A protein surface that mixes greasy side chains with acidic ones sets a binder a double task: cover the hydrocarbon, and leave no carboxylate buried without a partner. That is the problem posed by this largely helical site on a carrier domain-containing protein from Paenibacillus.

The target sequence: MDESAVKETVIRSLEDVLEKKIPSIEECNLINEGLDSFKLLNLLVLLEEELNFEFEDHDLAPENFTTLAAFMNMLSKYNVDTS

The starting binder, an antibody Fv: VH: EVQLQESGPSLVKPSQTLSLTCSVTGDSISGYGISWIRKFPGNKLEYMGYILGDFAPDYHPSLKSRISITRDTSKNQYYLQLNSVTTEDTATYYCASVKEAVWGAGTTVTVSS VL: DIVLTQSPATLSVTPGDSVSLSCRASQSVRFYLHWYQQKSHESPRLLIKYKNTAVSGIPSRFSGSGSGTDFTLSINSVETEDFGMYFCQQSYEPPVTFGGGTKLEIK

Binder residues carry HC or LC for heavy or light chain, and all others belong to the target. Numbering is sequential along each chain and follows no antibody scheme. All structures and binding outcomes here are computed from a model of the interface, not measured.

Should HC aspartate 54 to arginine, together with LC tyrosine 32 to glutamate, go into affinity maturation?

Prediction: Optional; binding seems unaffected. In CDR-H2, the arginine keeps the aspartate's backbone hydrogen bond to target Leu60 and its contact with Ala61, adding a salt bridge to Glu63 and a hydrogen bond to the His58 backbone. In CDR-L1, packing against Asn42 becomes a hydrogen bond. HC Tyr32, meanwhile, loses its backbone partners at Leu44 and Val45, so gains and losses may cancel. The starting design remains the running best.

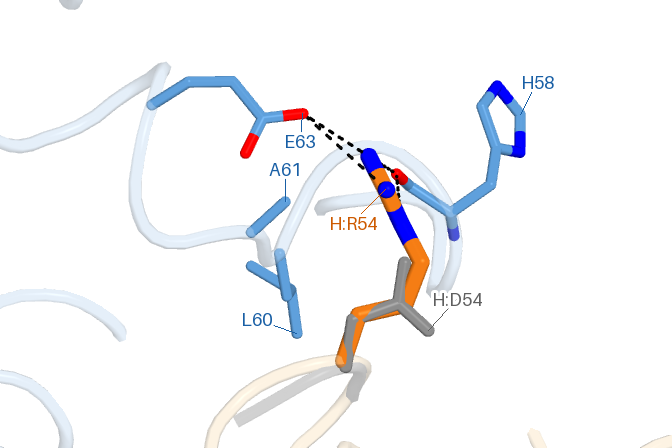
HC aspartate 54 to arginine near His58, Leu60, Ala61 and Glu63, with the old side chain gray, the new one orange and target residues blue. Dashes in these pictures mark polar contacts in a single prediction; only those that persist from model to model count as bonds in the text.

Compared with the running best, does HC aspartate 54 to phenylalanine improve binding?

Prediction: Yes, binding improves. The backbone bond to target Leu60 survives, and the ring lies against His58 as well as Ala61. An aromatic face probably suits this spot better than a carboxylate, which is costly to strip of water. The mutation is carried forward.

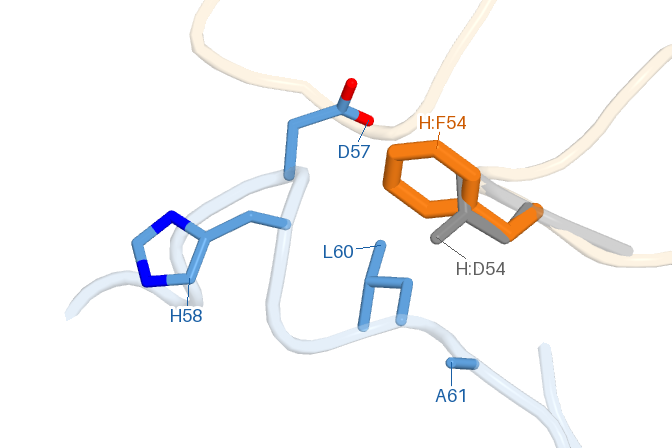
HC aspartate 54 to phenylalanine, with target Asp57, His58, Leu60 and Ala61.

Suppose we introduce HC tyrosine 50 to leucine and HC phenylalanine 55 to tryptophan. What happens to binding?

Prediction: It likely improves. Tryptophan keeps the phenylalanine's contacts with target Leu40, Ala61, Pro62 and Phe65, gives up Leu60, and extends to Ile31, Leu35, Asp36 and Ser37. Leucine drops the tyrosine's hydrogen bonds to Ser37 and the Phe38 backbone and simply rests on Ser37, which gains a hydrogen bond from the HC Ala56 backbone. Fuller coverage of a mostly nonpolar patch is a plausible reason, though these CDR-H2 mutations share the credit. Both join the running best.

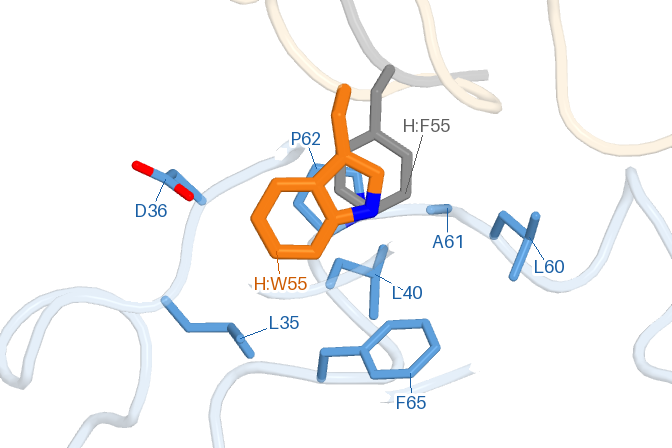
HC phenylalanine 55 to tryptophan, with target Leu35, Asp36, Leu40, Leu60, Ala61, Pro62 and Phe65.

Does pairing HC glycine 31 to asparagine with LC tyrosine 92 to arginine cost us any binding?

Prediction: Yes, binding weakens. In CDR-L3, the tyrosine both packs against target Glu19 and hydrogen bonds to it, whereas arginine offers only a salt bridge. The CDR-H1 asparagine grazes Asp57, where glycine made no lasting contact. HC Phe54 also loses its backbone bond to Leu60. The blame cannot be divided, and neither mutation is kept.

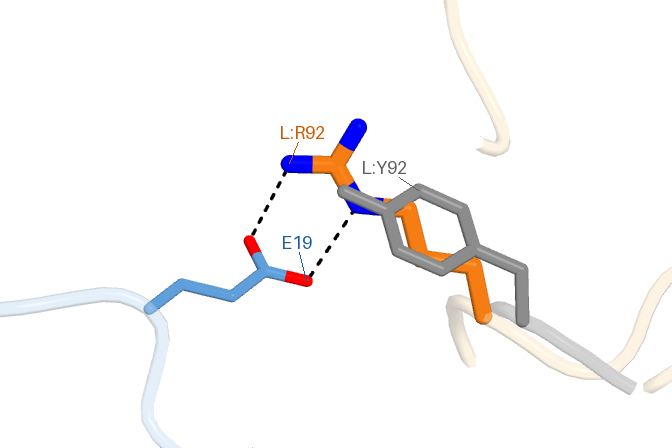
LC tyrosine 92 to arginine, with target Glu19.

Does LC tyrosine 32 to glycine belong in the next design?

Prediction: No; it seems to undermine binding severely. The ring lies against target Asn42, and glycine leaves nothing there. Across the interface, HC Phe54 loses His58 and its bond to Leu60, while LC Glu93 ends up near the like-charged Glu19. This suggests that the side chain helps seat the whole antibody, so tyrosine stays.

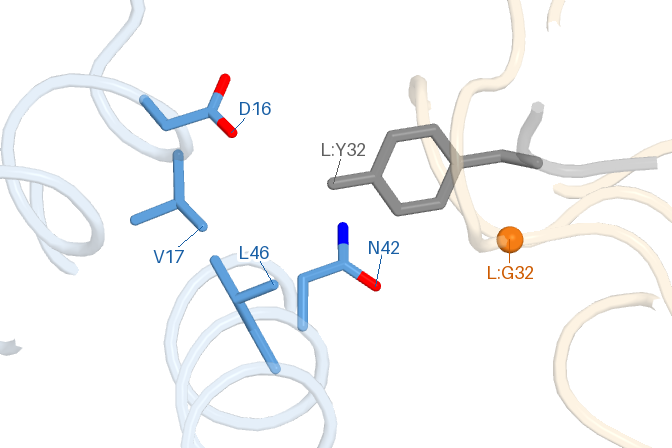
LC tyrosine 32 to glycine, with target Asp16, Val17, Asn42 and Leu46.

Does a version with HC tryptophan 55 to isoleucine and LC proline 94 to tyrosine outdo the running best?

Prediction: No, binding declines sharply. Isoleucine covers target Leu40, Leu60, Ala61, Pro62 and Phe65 but cannot reach Ile31, Leu35, Asp36 or Ser37. The CDR-L3 tyrosine meets Phe38, as proline already does. The smaller footprint is a likely cause, although losing proline's rigidity could also matter. Both are dropped.

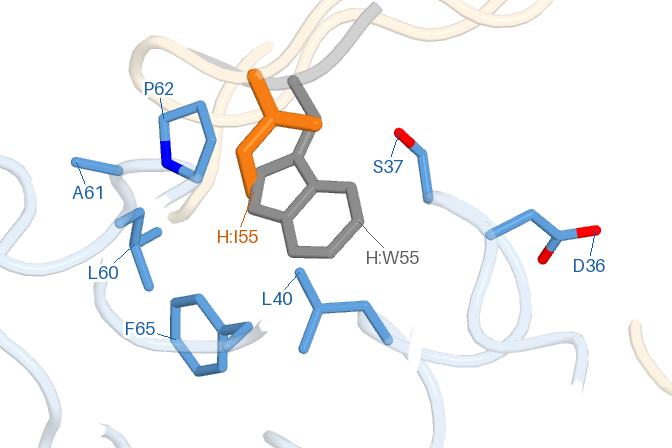
HC tryptophan 55 to isoleucine, with target Asp36, Ser37, Leu40, Leu60, Ala61, Pro62 and Phe65.

What would HC valine 98 to arginine do to binding?

Prediction: It would probably weaken it. Either side chain at this CDR-H3 position touches target Leu41, but arginine brings bulk and a charge that finds no partner. HC Tyr32 slips off target Phe55 and Leu60, and HC Phe54 loses its backbone bond. The space appears to suit a compact nonpolar residue, and valine remains.

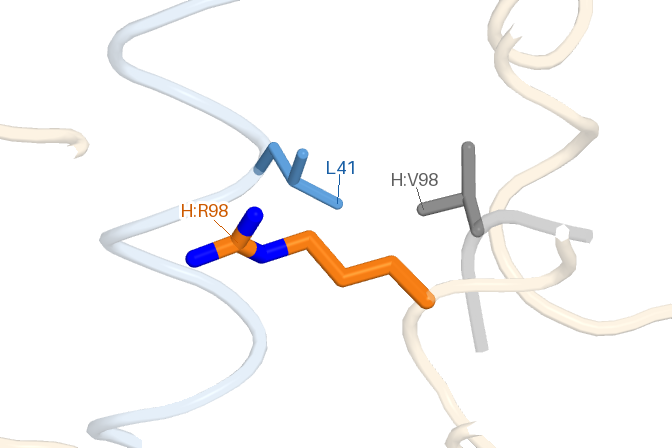
HC valine 98 to arginine, with target Leu41.

Is there a price in binding for HC isoleucine 29 to lysine plus HC glycine 31 to asparagine?

Prediction: No, binding gains. Direct contacts explain little, since HC position 29 has no steady partner before or after, and the asparagine only brushes target Asp57. However, HC Tyr32 now packs against Glu48 and Asp57, and HC Leu52 against Leu44. CDR-H1 may settle differently, or the acidic target may favor added positive charge. Neither mutation is tested alone, and both enter the running best.

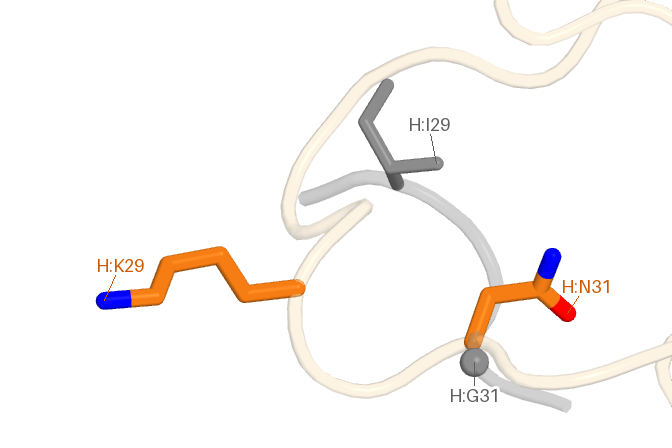
HC glycine 31 to asparagine and HC isoleucine 29 to lysine, with no target residue near enough to draw.

Should we adopt HC valine 98 to isoleucine along with LC arginine 30 to isoleucine?

Prediction: No; the pair seems to weaken binding. HC Ile98 touches target Leu41 as valine does, but HC Leu50 loses that same residue. In CDR-L1, replacing arginine removes the salt bridge to Asp16 and puts no contact in its place. Crowding, the lost charge pair, or both could be responsible.

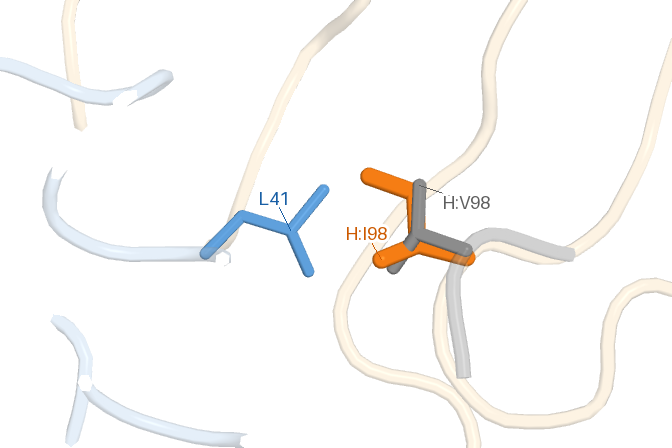
HC valine 98 to isoleucine, with target Leu41.

Against the running best, do LC tyrosine 32 to glutamate and LC proline 94 to tyrosine give tighter binding?

Prediction: No, binding falls. Glutamate only skims target Asn42, without the hydrogen bond it makes in the first round, and LC Tyr94 again just takes over the contact with Phe38. HC Lys29 gains a salt bridge to Glu56, but HC Trp55 loses Ser37. Thinner packing may outweigh the new charge pair, and the running best stands.

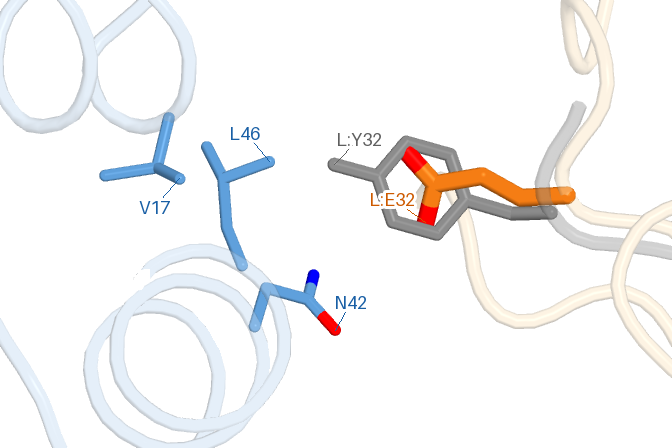
LC tyrosine 32 to glutamate, with target Val17, Asn42 and Leu46.

Say we make HC proline 57 to threonine and HC aspartate 58 to arginine. How does binding respond?

Prediction: It probably weakens a great deal. The original CDR-H2 residues sit lightly against target Ser37, with the aspartate also near Phe38. Threonine makes no lasting contact, while arginine forms a salt bridge to Asp36. Yet HC Phe54 loses both His58 and its bond to Leu60, hinting that the original pair supports the loop's shape. Both mutations are set aside.

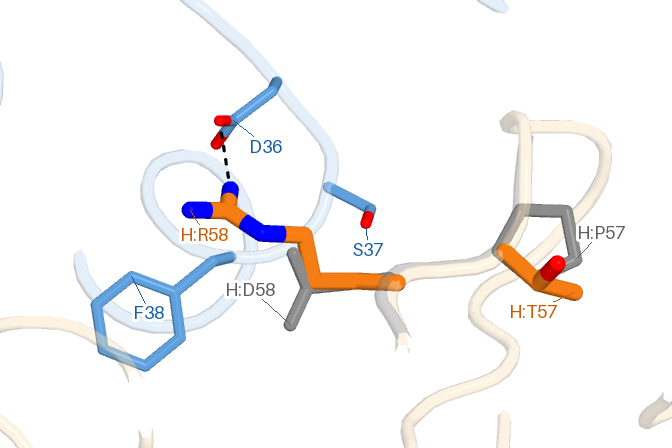
HC aspartate 58 to arginine and HC proline 57 to threonine, with target Asp36, Ser37 and Phe38.

Do HC asparagine 31 to proline and HC tryptophan 55 to phenylalanine cost anything in binding?

Prediction: Yes, a lot of binding is lost. Like isoleucine before it, phenylalanine regains target Leu60 but abandons Ile31, Leu35, Asp36 and Ser37. Proline gives up the light touch on Asp57, and neighboring HC Tyr32 loses Asp57 too. The pattern again points to tryptophan's reach, though proline may also distort CDR-H1. Neither is retained.

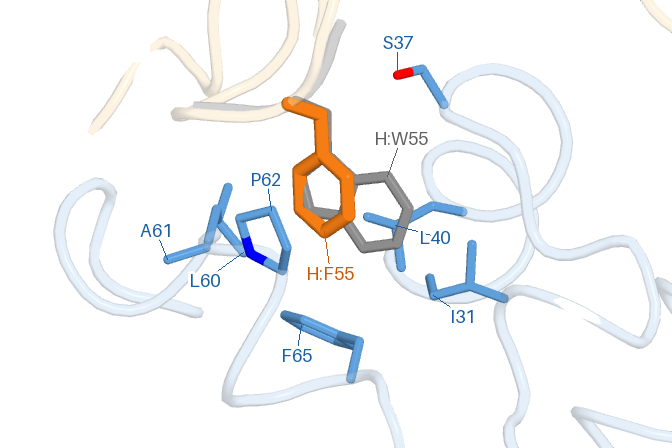
HC tryptophan 55 to phenylalanine, with target Ile31, Ser37, Leu40, Leu60, Ala61, Pro62 and Phe65.

Are HC phenylalanine 54 to aspartate and LC tyrosine 32 to threonine worth taking forward?

Prediction: No; they seem to damage binding badly. Aspartate touches target Pro62, forfeiting His58, Ala61 and the backbone bond to Leu60. Threonine leaves Asn42 and only grazes Val45. Earlier single mutations favor the ring at each position, so both losses probably contribute.

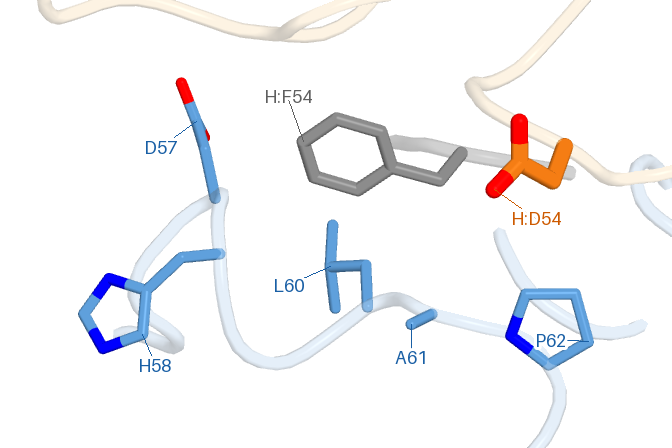
HC phenylalanine 54 to aspartate, with target Asp57, His58, Leu60, Ala61 and Pro62.

With HC asparagine 31 to lysine and HC proline 57 to phenylalanine, does the binder beat the running best?

Prediction: No, binding drops steeply. Lysine trades a glancing contact with target Asp57 for salt bridges to Glu48 and Glu54, and phenylalanine packs on Ser37 more fully than proline. These look like gains, so they do not explain the result. Elsewhere, HC Tyr32 loses target Phe55 and Asp57, and HC Leu50 loses Leu41, possibly because the loops shift. The pair is discarded.

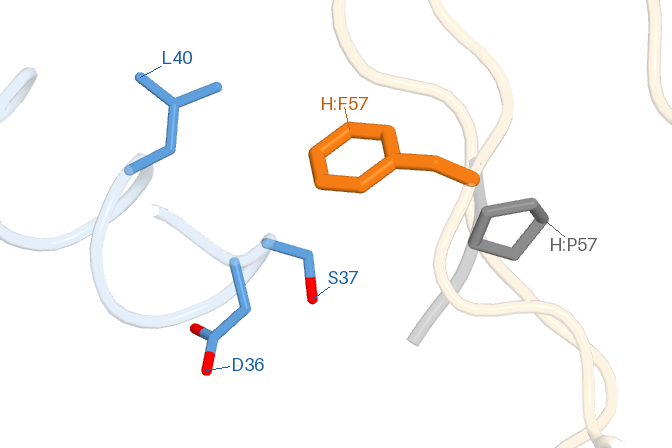
HC proline 57 to phenylalanine, with target Asp36, Ser37 and Leu40.

Suppose the binder takes LC tyrosine 32 to tryptophan and LC tyrosine 92 to lysine. What happens to binding?

Prediction: Probably little change at all. Tryptophan keeps target Asn42 and spreads onto Val45 and Leu46, while lysine swaps the tyrosine's packing and hydrogen bond at Glu19 for a salt bridge. The effects may offset each other, or both may be neutral. The running best is unchanged.

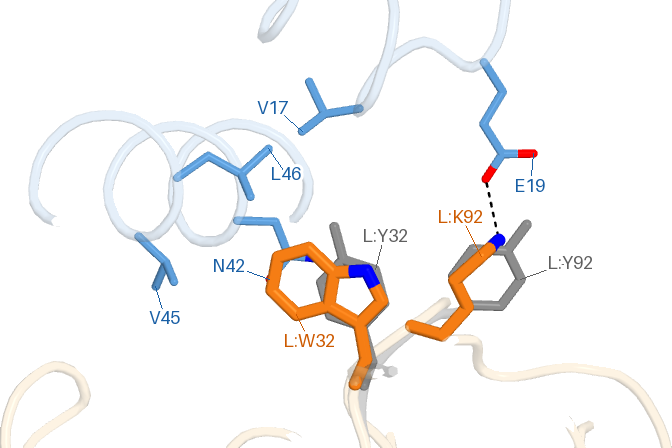
LC tyrosine 32 to tryptophan and LC tyrosine 92 to lysine, with target Val17, Glu19, Asn42, Val45 and Leu46.

The overall best comes from the eighth round, with a confidently modelled interface and far better predicted binding than the start. Its mutations are all in the heavy chain: isoleucine 29 to lysine, glycine 31 to asparagine, tyrosine 50 to leucine, aspartate 54 to phenylalanine and phenylalanine 55 to tryptophan.

Its sequence: VH: EVQLQESGPSLVKPSQTLSLTCSVTGDSKSNYGISWIRKFPGNKLEYMGLILGFWAPDYHPSLKSRISITRDTSKNQYYLQLNSVTTEDTATYYCASVKEAVWGAGTTVTVSS VL: DIVLTQSPATLSVTPGDSVSLSCRASQSVRFYLHWYQQKSHESPRLLIKYKNTAVSGIPSRFSGSGSGTDFTLSINSVETEDFGMYFCQQSYEPPVTFGGGTKLEIK

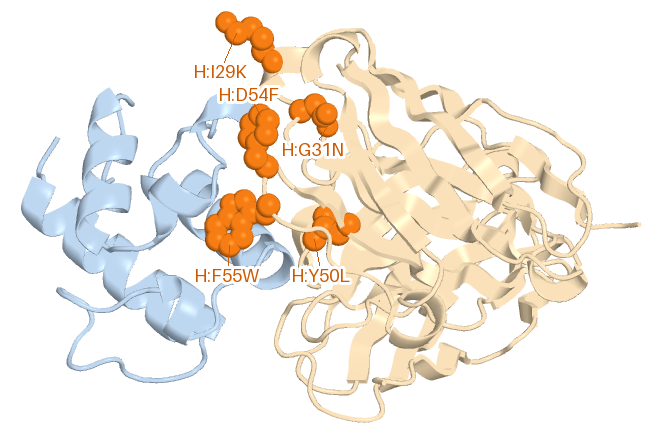
The whole final complex, with the target pale blue, the binder pale orange and the mutated side chains as orange spheres.

For this target, the predictions favor broad aromatic coverage. They prefer tryptophan at HC 55, spanning target Ile31 through Leu40, Pro62 and Phe65, and phenylalanine at HC 54, against His58 and Ala61 with its backbone bonded to Leu60. LC 32 does best with a large ring over Asn42, while HC Tyr32 covers Leu44 and hydrogen bonds to Glu48. Aliphatic HC Leu50, Leu52 and Val98 surround Leu41, and LC Pro94 and Val96 meet Phe38.

The favored design also pairs up the target's acids: HC Lys99 with Glu48 and Glu54, framework HC Arg71 with Asp57, LC Arg30 with Asp16, and LC Tyr92 with Glu19. The predictions argue against shrinking the key rings or putting bulk and charge at HC 98, and, less directly, against replacing HC Pro57 or LC Pro94. They give little reason to chase extra salt bridges, since no round that adds one at a mutated position is predicted to improve binding.